The target was the RCK C-terminal domain-containing protein from an Actinomycetes bacterium.

Target sequence: MAVTLLSPTAGGILEDLIDPSKGLEVVERPVRDDEIGTAPTALTEHGNLVLSIKRDGLNHRFDSLDITLLERGDTLVVIRHRPEGTS

Starting antibody Fv, with VH and VL each numbered sequentially: VH: EVQLVESGGGLVQPGGSLRLSCAASGFTSDNNYQHWVRQAPGKGLEWVSAIGSSSRSTYYADSVKGRFTISRDNSKNTLYLQMNSLRAEDTAVYYCARPEKSEHVGRHALDVWGQGTLVTVSS VL: DIQMTQSPSSLSASVGDRVTITCQASQDILLLLNWYQQKPGKAPKLLIYDASKLQTGVPSRFSGSGSGTDFTFTISSLQPEDIATYYCQQAARLPWTFGQGTKVEIK

Modelled complex:
């Protein structure tokens, strides 16, 4: 709600994330083995927009200067397309 | 001002071992990855190995996996490359390289390089 | 691994000429592409990072463009001190990989 008042465009994007008919979801998941050594921004090519990385108990925004490459043990928060057939 | 200085190169027989060092000075942050890149005489650049800020994340080119070990000693501000089971094709100038600062250069670019140390593997 | 194909392998041009070098990645690397200059006996020097951003202290005659898989490096007016070998390098995923290099000479 507050984001909508400050930026109507940003508010619209946030509403799309909440709306199940828009096909997007926010997921917290461990980094996959095939993602280790990849720049977080490069995951966009695989349909994953990285919002944050949890490493050693600390959350880092996607633009953190302390995160260069994805590492074993990282937990990602990503926006992705909602898979079909989810119950 | 920032500086990287490699040392430990030399002549070694095939099957031998050598440890390279890279002393860093003038850096304001240790959060960046540090890399080894090599260049065989008359050839192009080949990425060899990287170590992350925590020293737990290490990466190797397939050509050196199982033979080379990258490590760092933060108390001495020094990067190492332990090279075992050396082969003639490992003959190259070895550079250490890293970003200076993430804010001025993309954290994925190598803007600081040492002058290199020559490793010759020959009978 | 991401393969980087650089073209041409060598070129010869006159002082003042526009020089263009291309680099193609085997998969989408977005903007994570760097260009380096290397003179004989010296370490590589970063010129361009993130496809198009000019490193501090690098003359403005150097530029880069492209995204995805196709990238271009340009010297707008070749100078005698630009004799060197130039390398592209992808930084999207380890192992980082370089193009094979382009040797630039003056006629």
């Amino acid at each position: 709600m507050a984001v909508t008042l400050l930026s109507p465009t940003a508010g619209g994007i946030l509403e799309d994330l909440i709306d199940p008919s828009k096909g997007l979801e926010v997921v917290e998941r461990p980094v996959r083995d095939d993602e280790i050594g990849t720049a977080p921004t490069a995951l966009t090519e695989h349909g994953n927009l990285v919002l944050s990385i949890k490493r050693d108990g600390l959350n880092h925004r996607f633009d953190s200067l302390d995160i260069t490459l994805l590492e074993r043990g990282d937990t990602l928060v990503v926006i992705r397309h909602r898979p079909e057939g989810t119950s | 001002e920032v500086q990287l200085v490699e040392s430990g190169g030399g002549l070694v027989q095939p099957g031998g071992s050598l440890r390279l060092s890279c002393a860093a000075s003038g850096f304001t942050s240790d959060n960046n990855y540090q890399h080894w890149v090599r260049q065989a005489p008359g050839k192009g650049l080949e990425w060899v190995s990287a170590i992350g800020s925590s020293s737990r994340s290490t990466y190797y080119a397939d050509s050196v996996k199982g033979r080379f070990t990258i490590s760092r000693d933060n108390s001495k501000n020094t990067l190492y490359l332990q090279m075992n089971s050396l082969r003639a094709e490992d003959t190259a100038v070895y550079y250490c390289a890293r970003p200076e600062k993430s804010e001025h250069v993309g954290r994925h670019a190598l803007d600081v390089w040492g002058q290199g140390t020559l490793v010759t593997v020959s009978s | 691994d991401i393969q980087m194909t650089q073209s041409p392998s060598s070129l010869s041009a006159s002082v003042g000429d526009r020089v263009t070098i291309t680099c193609q990645a085997s998969q989408d690397i977005l903007l994570l592409l760097n260009w380096y200059q290397q003179k004989p006996g010296k370490a590589p020097k970063l010129l361009i990072y993130d496809a198009s951003k000019l490193q501090t202290g690098v003359p403005s005659r150097f530029s880069g463009s492209g995204s995805g898989t196709d990238f271009t490096f340009t010297i707008s007016s070749l100078q005698p001190e630009d004799i060197a070998t130039y390398y592209c390098q992808q930084a999207a995923r380890l192992p980082w990989t370089f193009g094979q290099g382009t040797k630039v000479e003056i006629k």

All structures here were predicted, and the binding outcomes were computed from their interfaces rather than measured.

## Candidate 1

Per the model, VH Y59F probably enhanced recognition of the target. The phenylalanine still lay against target I36 and G37 but lacked the hydrogen bond to the target L70 backbone. Presumably that bond had not repaid the cost of shielding a hydroxyl from water. This candidate became the reference.

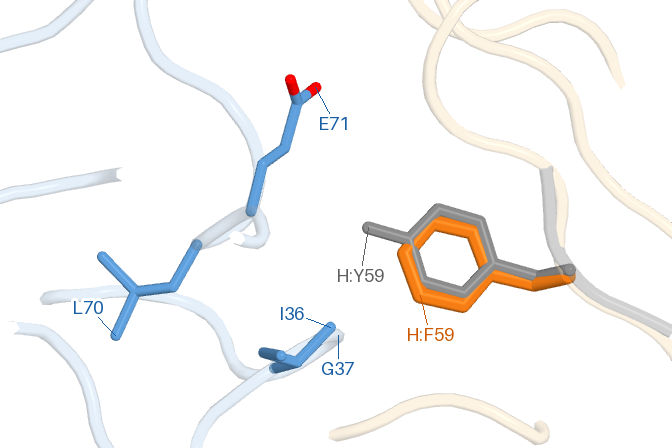
VH Y59F beside target I36, G37, L70 and E71, with the old side chain gray, the new one orange and target residues blue. Only one of the repeated predictions is pictured each time, with dashes for its possible hydrogen bonds; some don't hold up in repeat predictions, and the text doesn't count them.

## Candidate 2

In this binder, VH Y33N with VL D28S/L30M/L94F sharply reduced predicted binding. VH Y33 had covered target T68, L69 and E71 and hydrogen-bonded to E71, whereas the short asparagine hardly reached them. Losing the ring was the likeliest cause, since all three new VL side chains made contact and VH S53 and S54 picked up hydrogen bonds.

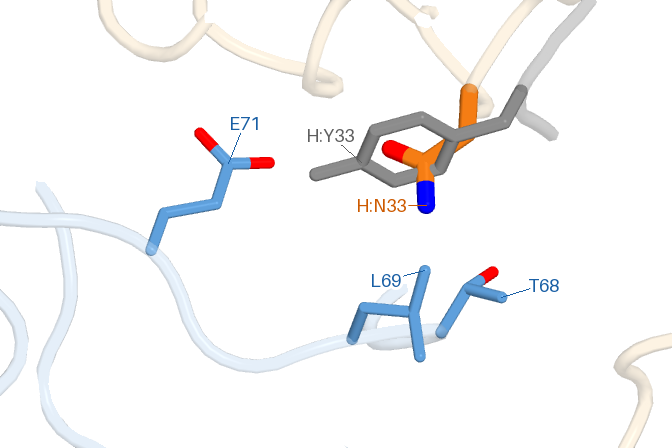
VH Y33N with target T68, L69 and E71.

## Candidate 3

Computed affinity following VH E100I stayed about level with the reference. Neither side chain held a steady contact with the target, and a new hydrogen bond from VH R107 to the target D63 backbone brought no evident benefit. The substitution was not kept.

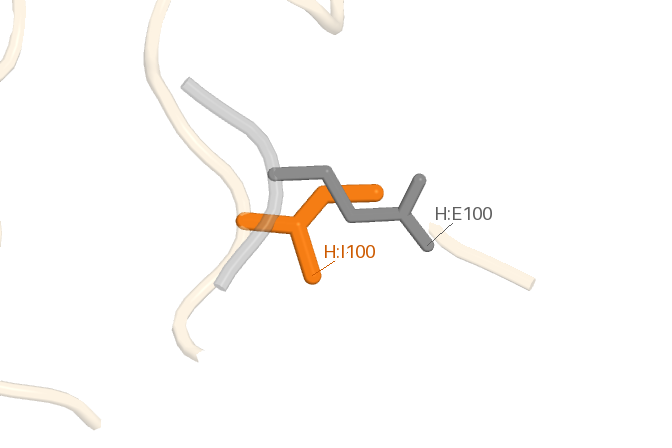
VH E100I, with no target residue close enough to draw.

## Candidate 4

VL I29V was modeled next and appeared to leave binding unaffected. Neither residue engaged the target, so trimming a methyl group here probably mattered little. The reference retained isoleucine.

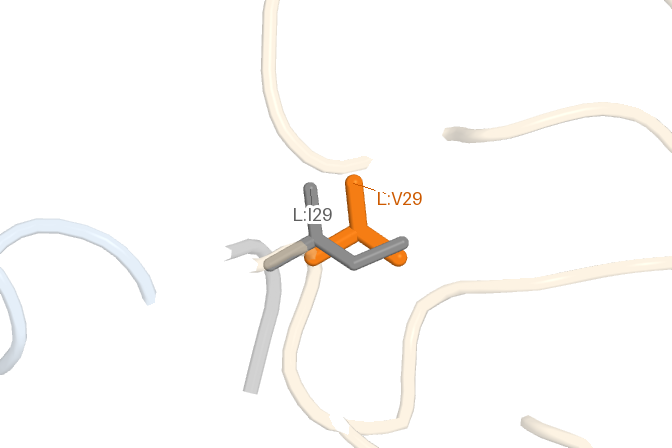
VL I29V, with no target residue within drawing range.

## Candidate 5

Once VH N31S/F59Y/P99L/G106P was in the sequence, predicted affinity was lower. Serine gave up the hydrogen bond from VH N31 to target D66, and the returning tyrosine reversed the earlier favorable change. Either could have outweighed the new contact of VH P106 with target D63 and L65. VH position 99 stayed clear of the target.

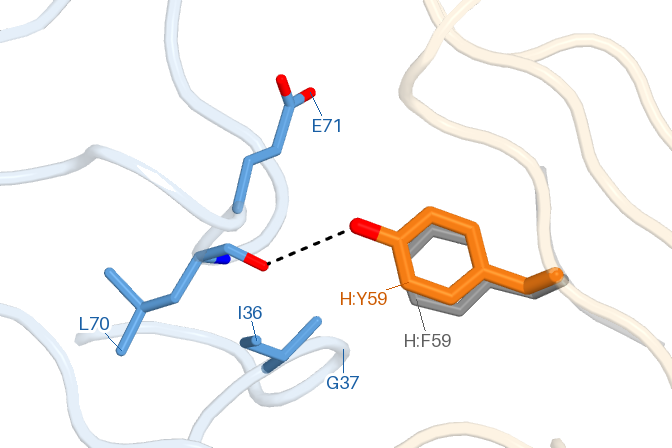
VH F59Y with target I36, G37, L70 and E71.

## Candidate 6

The model suggested that VH Y33H with VL L32I/A91P/A92R severely impaired recognition. The histidine hydrogen-bonded to target T68 but lost E71. VL R92 formed a salt bridge with target E45, yet the main-chain hydrogen bond from that position to target A39 disappeared, perhaps because the neighboring proline reshaped the loop. VL I32 still touched target A42, while VL L94 lost target L69.

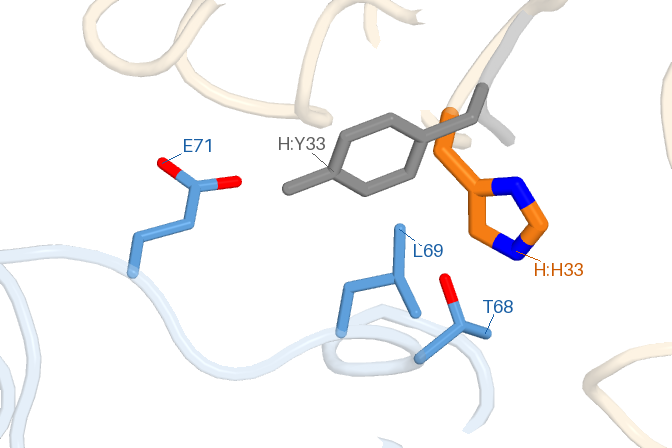
VH Y33H with target T68, L69 and E71.

## Candidate 7

VH H108S with VL L94Q greatly reduced this binder's predicted binding. The histidine had rested on target A39 and T68 and bonded to the T68 backbone; serine only grazed T68. Glutamine preserved the main-chain bond to target G37 but set a polar amide against the hydrophobic target L69. Either change could have been costly.

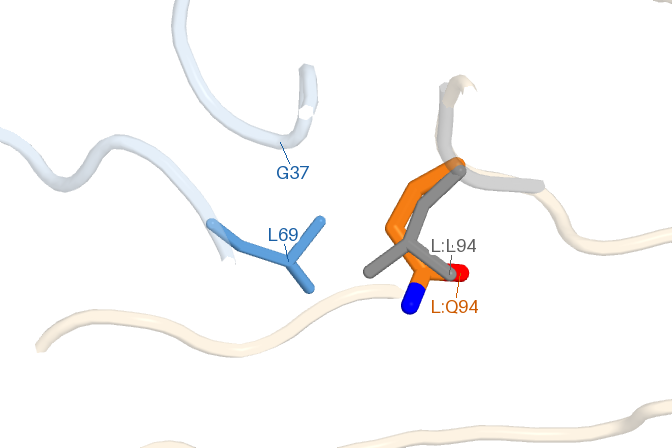
VL L94Q with target G37 and L69.

## Candidate 8

Following VL D28P/R93K, predicted affinity rose above the reference. Proline replaced a carboxylate that had sat near the like-charged target E45, and both it and VL L30 now leaned on that glutamate. Lysine kept the hydrogen bond to the target D34 backbone and traded one to T38 for simple contact. Relief of repulsion was a plausible explanation, though neither substitution was tested alone. Both were carried forward.

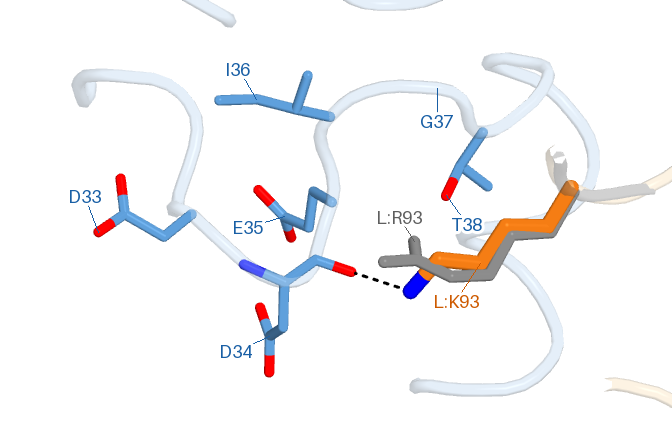
VL R93K beside the target stretch from D33 to T38.

## Candidate 9

Modeled on its own, VH G106P appeared to leave binding about the same. Neither glycine nor proline made steady contact. VH R107 lost hydrogen bonds to the target S64 and I67 backbones, and VH H108 left target A39, suggesting that these contacts were dispensable. The reference stayed unchanged.

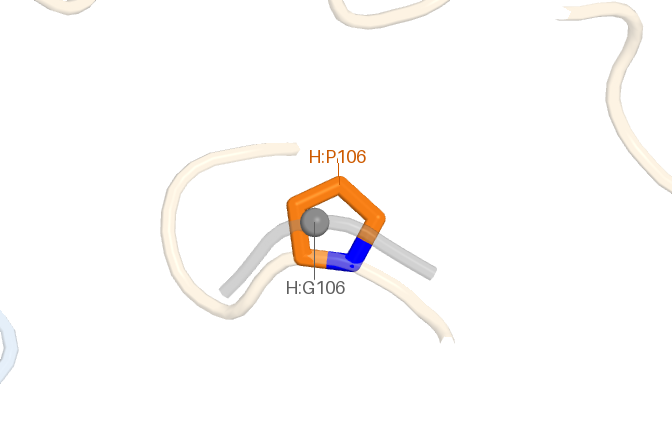
VH G106P, with no target residue near enough to show.

## Candidate 10

With VH Y33N/F59L in place, computed affinity fell. Asparagine hydrogen-bonded to target T68 but gave up L69 and E71, and leucine scarcely reached target I36 and G37. The bond from VH N31 to target D66 also went. A new salt bridge from VH K101 to D66 apparently could not make up for removing both aromatic rings.

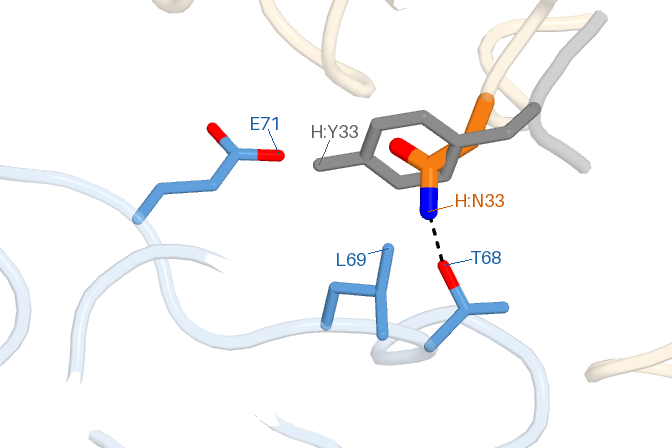
VH Y33N against target T68, L69 and E71.

## Candidate 11

According to the model, VH S55G probably left recognition intact. Glycine lost the serine's hydrogen bond to target E71, but VH Y33, already bonded to that glutamate, now lay against it too. The serine's bond therefore seemed redundant. The substitution was not adopted.

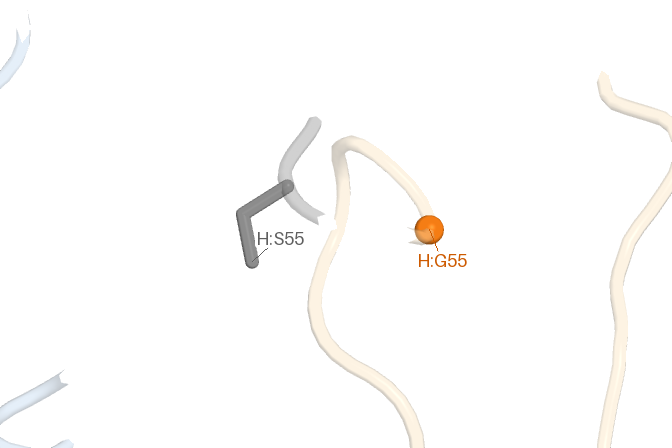
VH S55G, with the old binder laid onto the new pose and no target residue close enough to draw.

## Candidate 12

In this binder, VH S53R/V105E/G106P/H108N boosted predicted binding. Where histidine had rested on target A39 and T68, asparagine hydrogen-bonded to both the side chain and backbone of T68 and touched L69. VH P106 settled on target L65, VH E105 brushed it, and VH R53 made no steady contact. VH Y33 also gained a bond to the target L69 backbone. The amide's fit to T68 offered the most direct explanation, but its share was not isolated. This became the new reference.

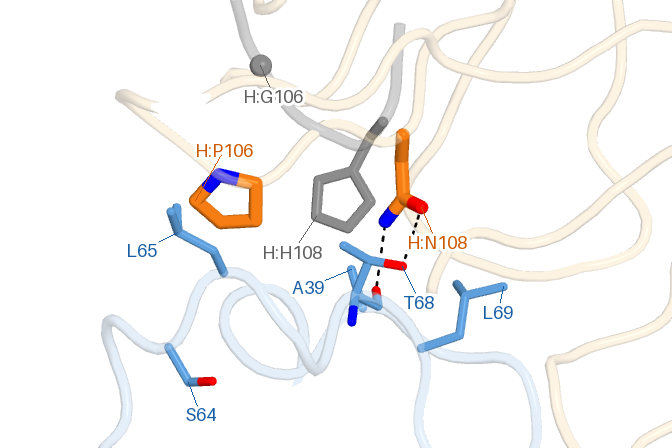
VH H108N/G106P with target A39, S64, L65, T68 and L69.

## Candidate 13

Predicted affinity after VL L94M decreased relative to the reference. Methionine reproduced the leucine's contacts with target G37 and L69, including the main-chain bond. However, VH Y33 lost its bond to the L69 backbone, and VH N108 lost both its bond to the target T68 side chain and its contact with L69. Leucine's branched shape may have helped hold this target loop against VH.

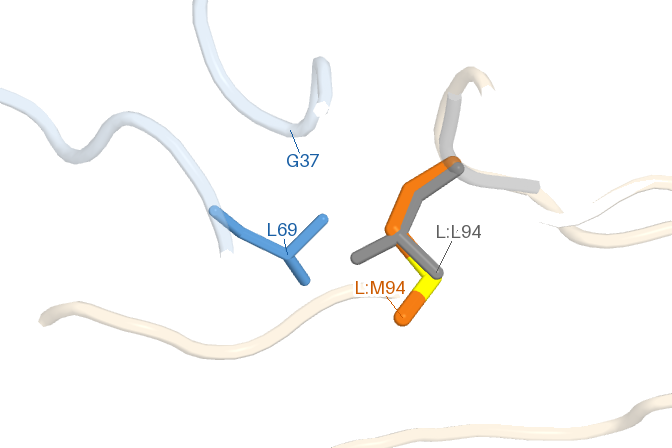
VL L94M with target G37 and L69.

## Candidate 14

VH F59I/E103V with VL L32F/A92M appeared in the model to impair binding. Isoleucine reached target I36 but not G37, and VH position 103 remained marginal. VL F32 met target A39 instead of A42, which VL M92 now touched. VH Y33 lost its bond to target E71 and switched its backbone partner from L69 to L70, while VH N31 released target D66. These rearrangements may have outweighed a new salt bridge from VH R53 to target D56.

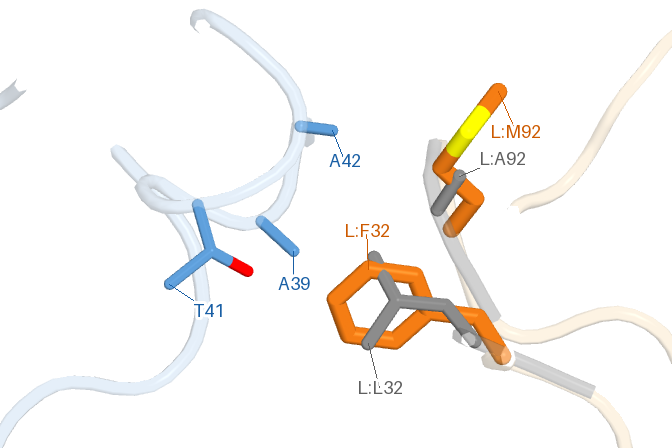
VL A92M/L32F with target A39, T41 and A42.

## Candidate 15

Once VH R56T and VL L32P/A92P/L94F were introduced, predicted affinity was far lower. The complex could not be placed reliably, so no new contacts could be read. VH R56 had made no steady contact, but the VL positions had held target A42, A39, G37 and L69. Proline has no backbone NH and restricts the main chain, so it could have disrupted the pairing of VL position 92 with A39.

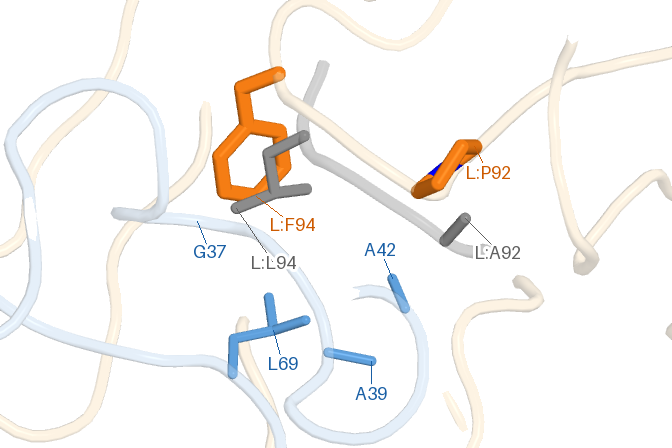
VL A92P/L94F with target G37, A39, A42 and L69.

## Candidate 16

Per the model, VH Y33R/G52H/S57K/S102V probably weakened recognition. VH R33 formed a salt bridge with target E71 and kept contact with L69, but brought a positive charge near target R55. VH K57 exchanged the serine's bond to E71 for one to the target R72 backbone, VH H52 and V102 offered little contact, and VH N31 lost target D66. Repulsion and the missing ring may have offset the salt bridge.

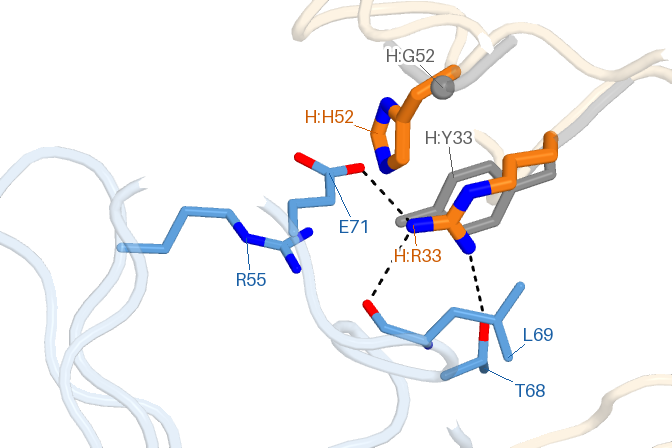
VH Y33R/G52H with target R55, T68, L69 and E71.

## The resulting design

Candidate 12 was the best overall, with a confidently modeled interface and predicted binding far better than the start. It carried VH S53R/Y59F/V105E/G106P/H108N and VL D28P/R93K.

Final sequence: VH: EVQLVESGGGLVQPGGSLRLSCAASGFTSDNNYQHWVRQAPGKGLEWVSAIGRSSRSTFYADSVKGRFTISRDNSKNTLYLQMNSLRAEDTAVYYCARPEKSEHEPRNALDVWGQGTLVTVSS VL: DIQMTQSPSSLSASVGDRVTITCQASQPILLLLNWYQQKPGKAPKLLIYDASKLQTGVPSRFSGSGSGTDFTFTISSLQPEDIATYYCQQAAKLPWTFGQGTKVEIK

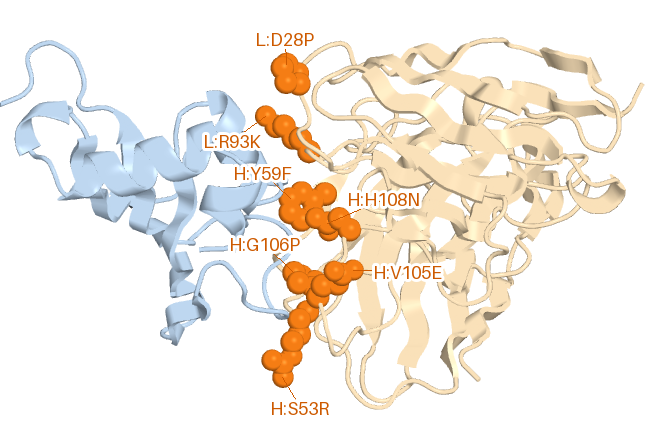
The whole final complex, with the target pale blue, the binder pale orange and side chains that differ from the start as orange spheres.

The predictions favored a close hold on two target loops. On T68–E71, they favored tyrosine at VH 33, covering L69 and bonding to E71, and asparagine at VH 108, bonding to T68. VH N31 and S57 added bonds to target D66 and E71, and VH P106 covered target L65. On I36–A39, they favored phenylalanine at VH 59 and main-chain pairing from VL A92 and L94, with that leucine bridging target G37 and L69. At the edge, nonpolar VL P28, L30 and L32 met target E45 and A42, and VL K93 reached the target D34 backbone.

The predictions argued against a hydroxyl on the VH 59 ring and methionine at VL 94. Less certainly, because other substitutions came along, they disfavored replacing either VH aromatic ring, serine at VH 108, proline at VL 91 or 92, and like charges near target E45 or R55. Extra salt bridges did not rescue candidates that had lost central contacts.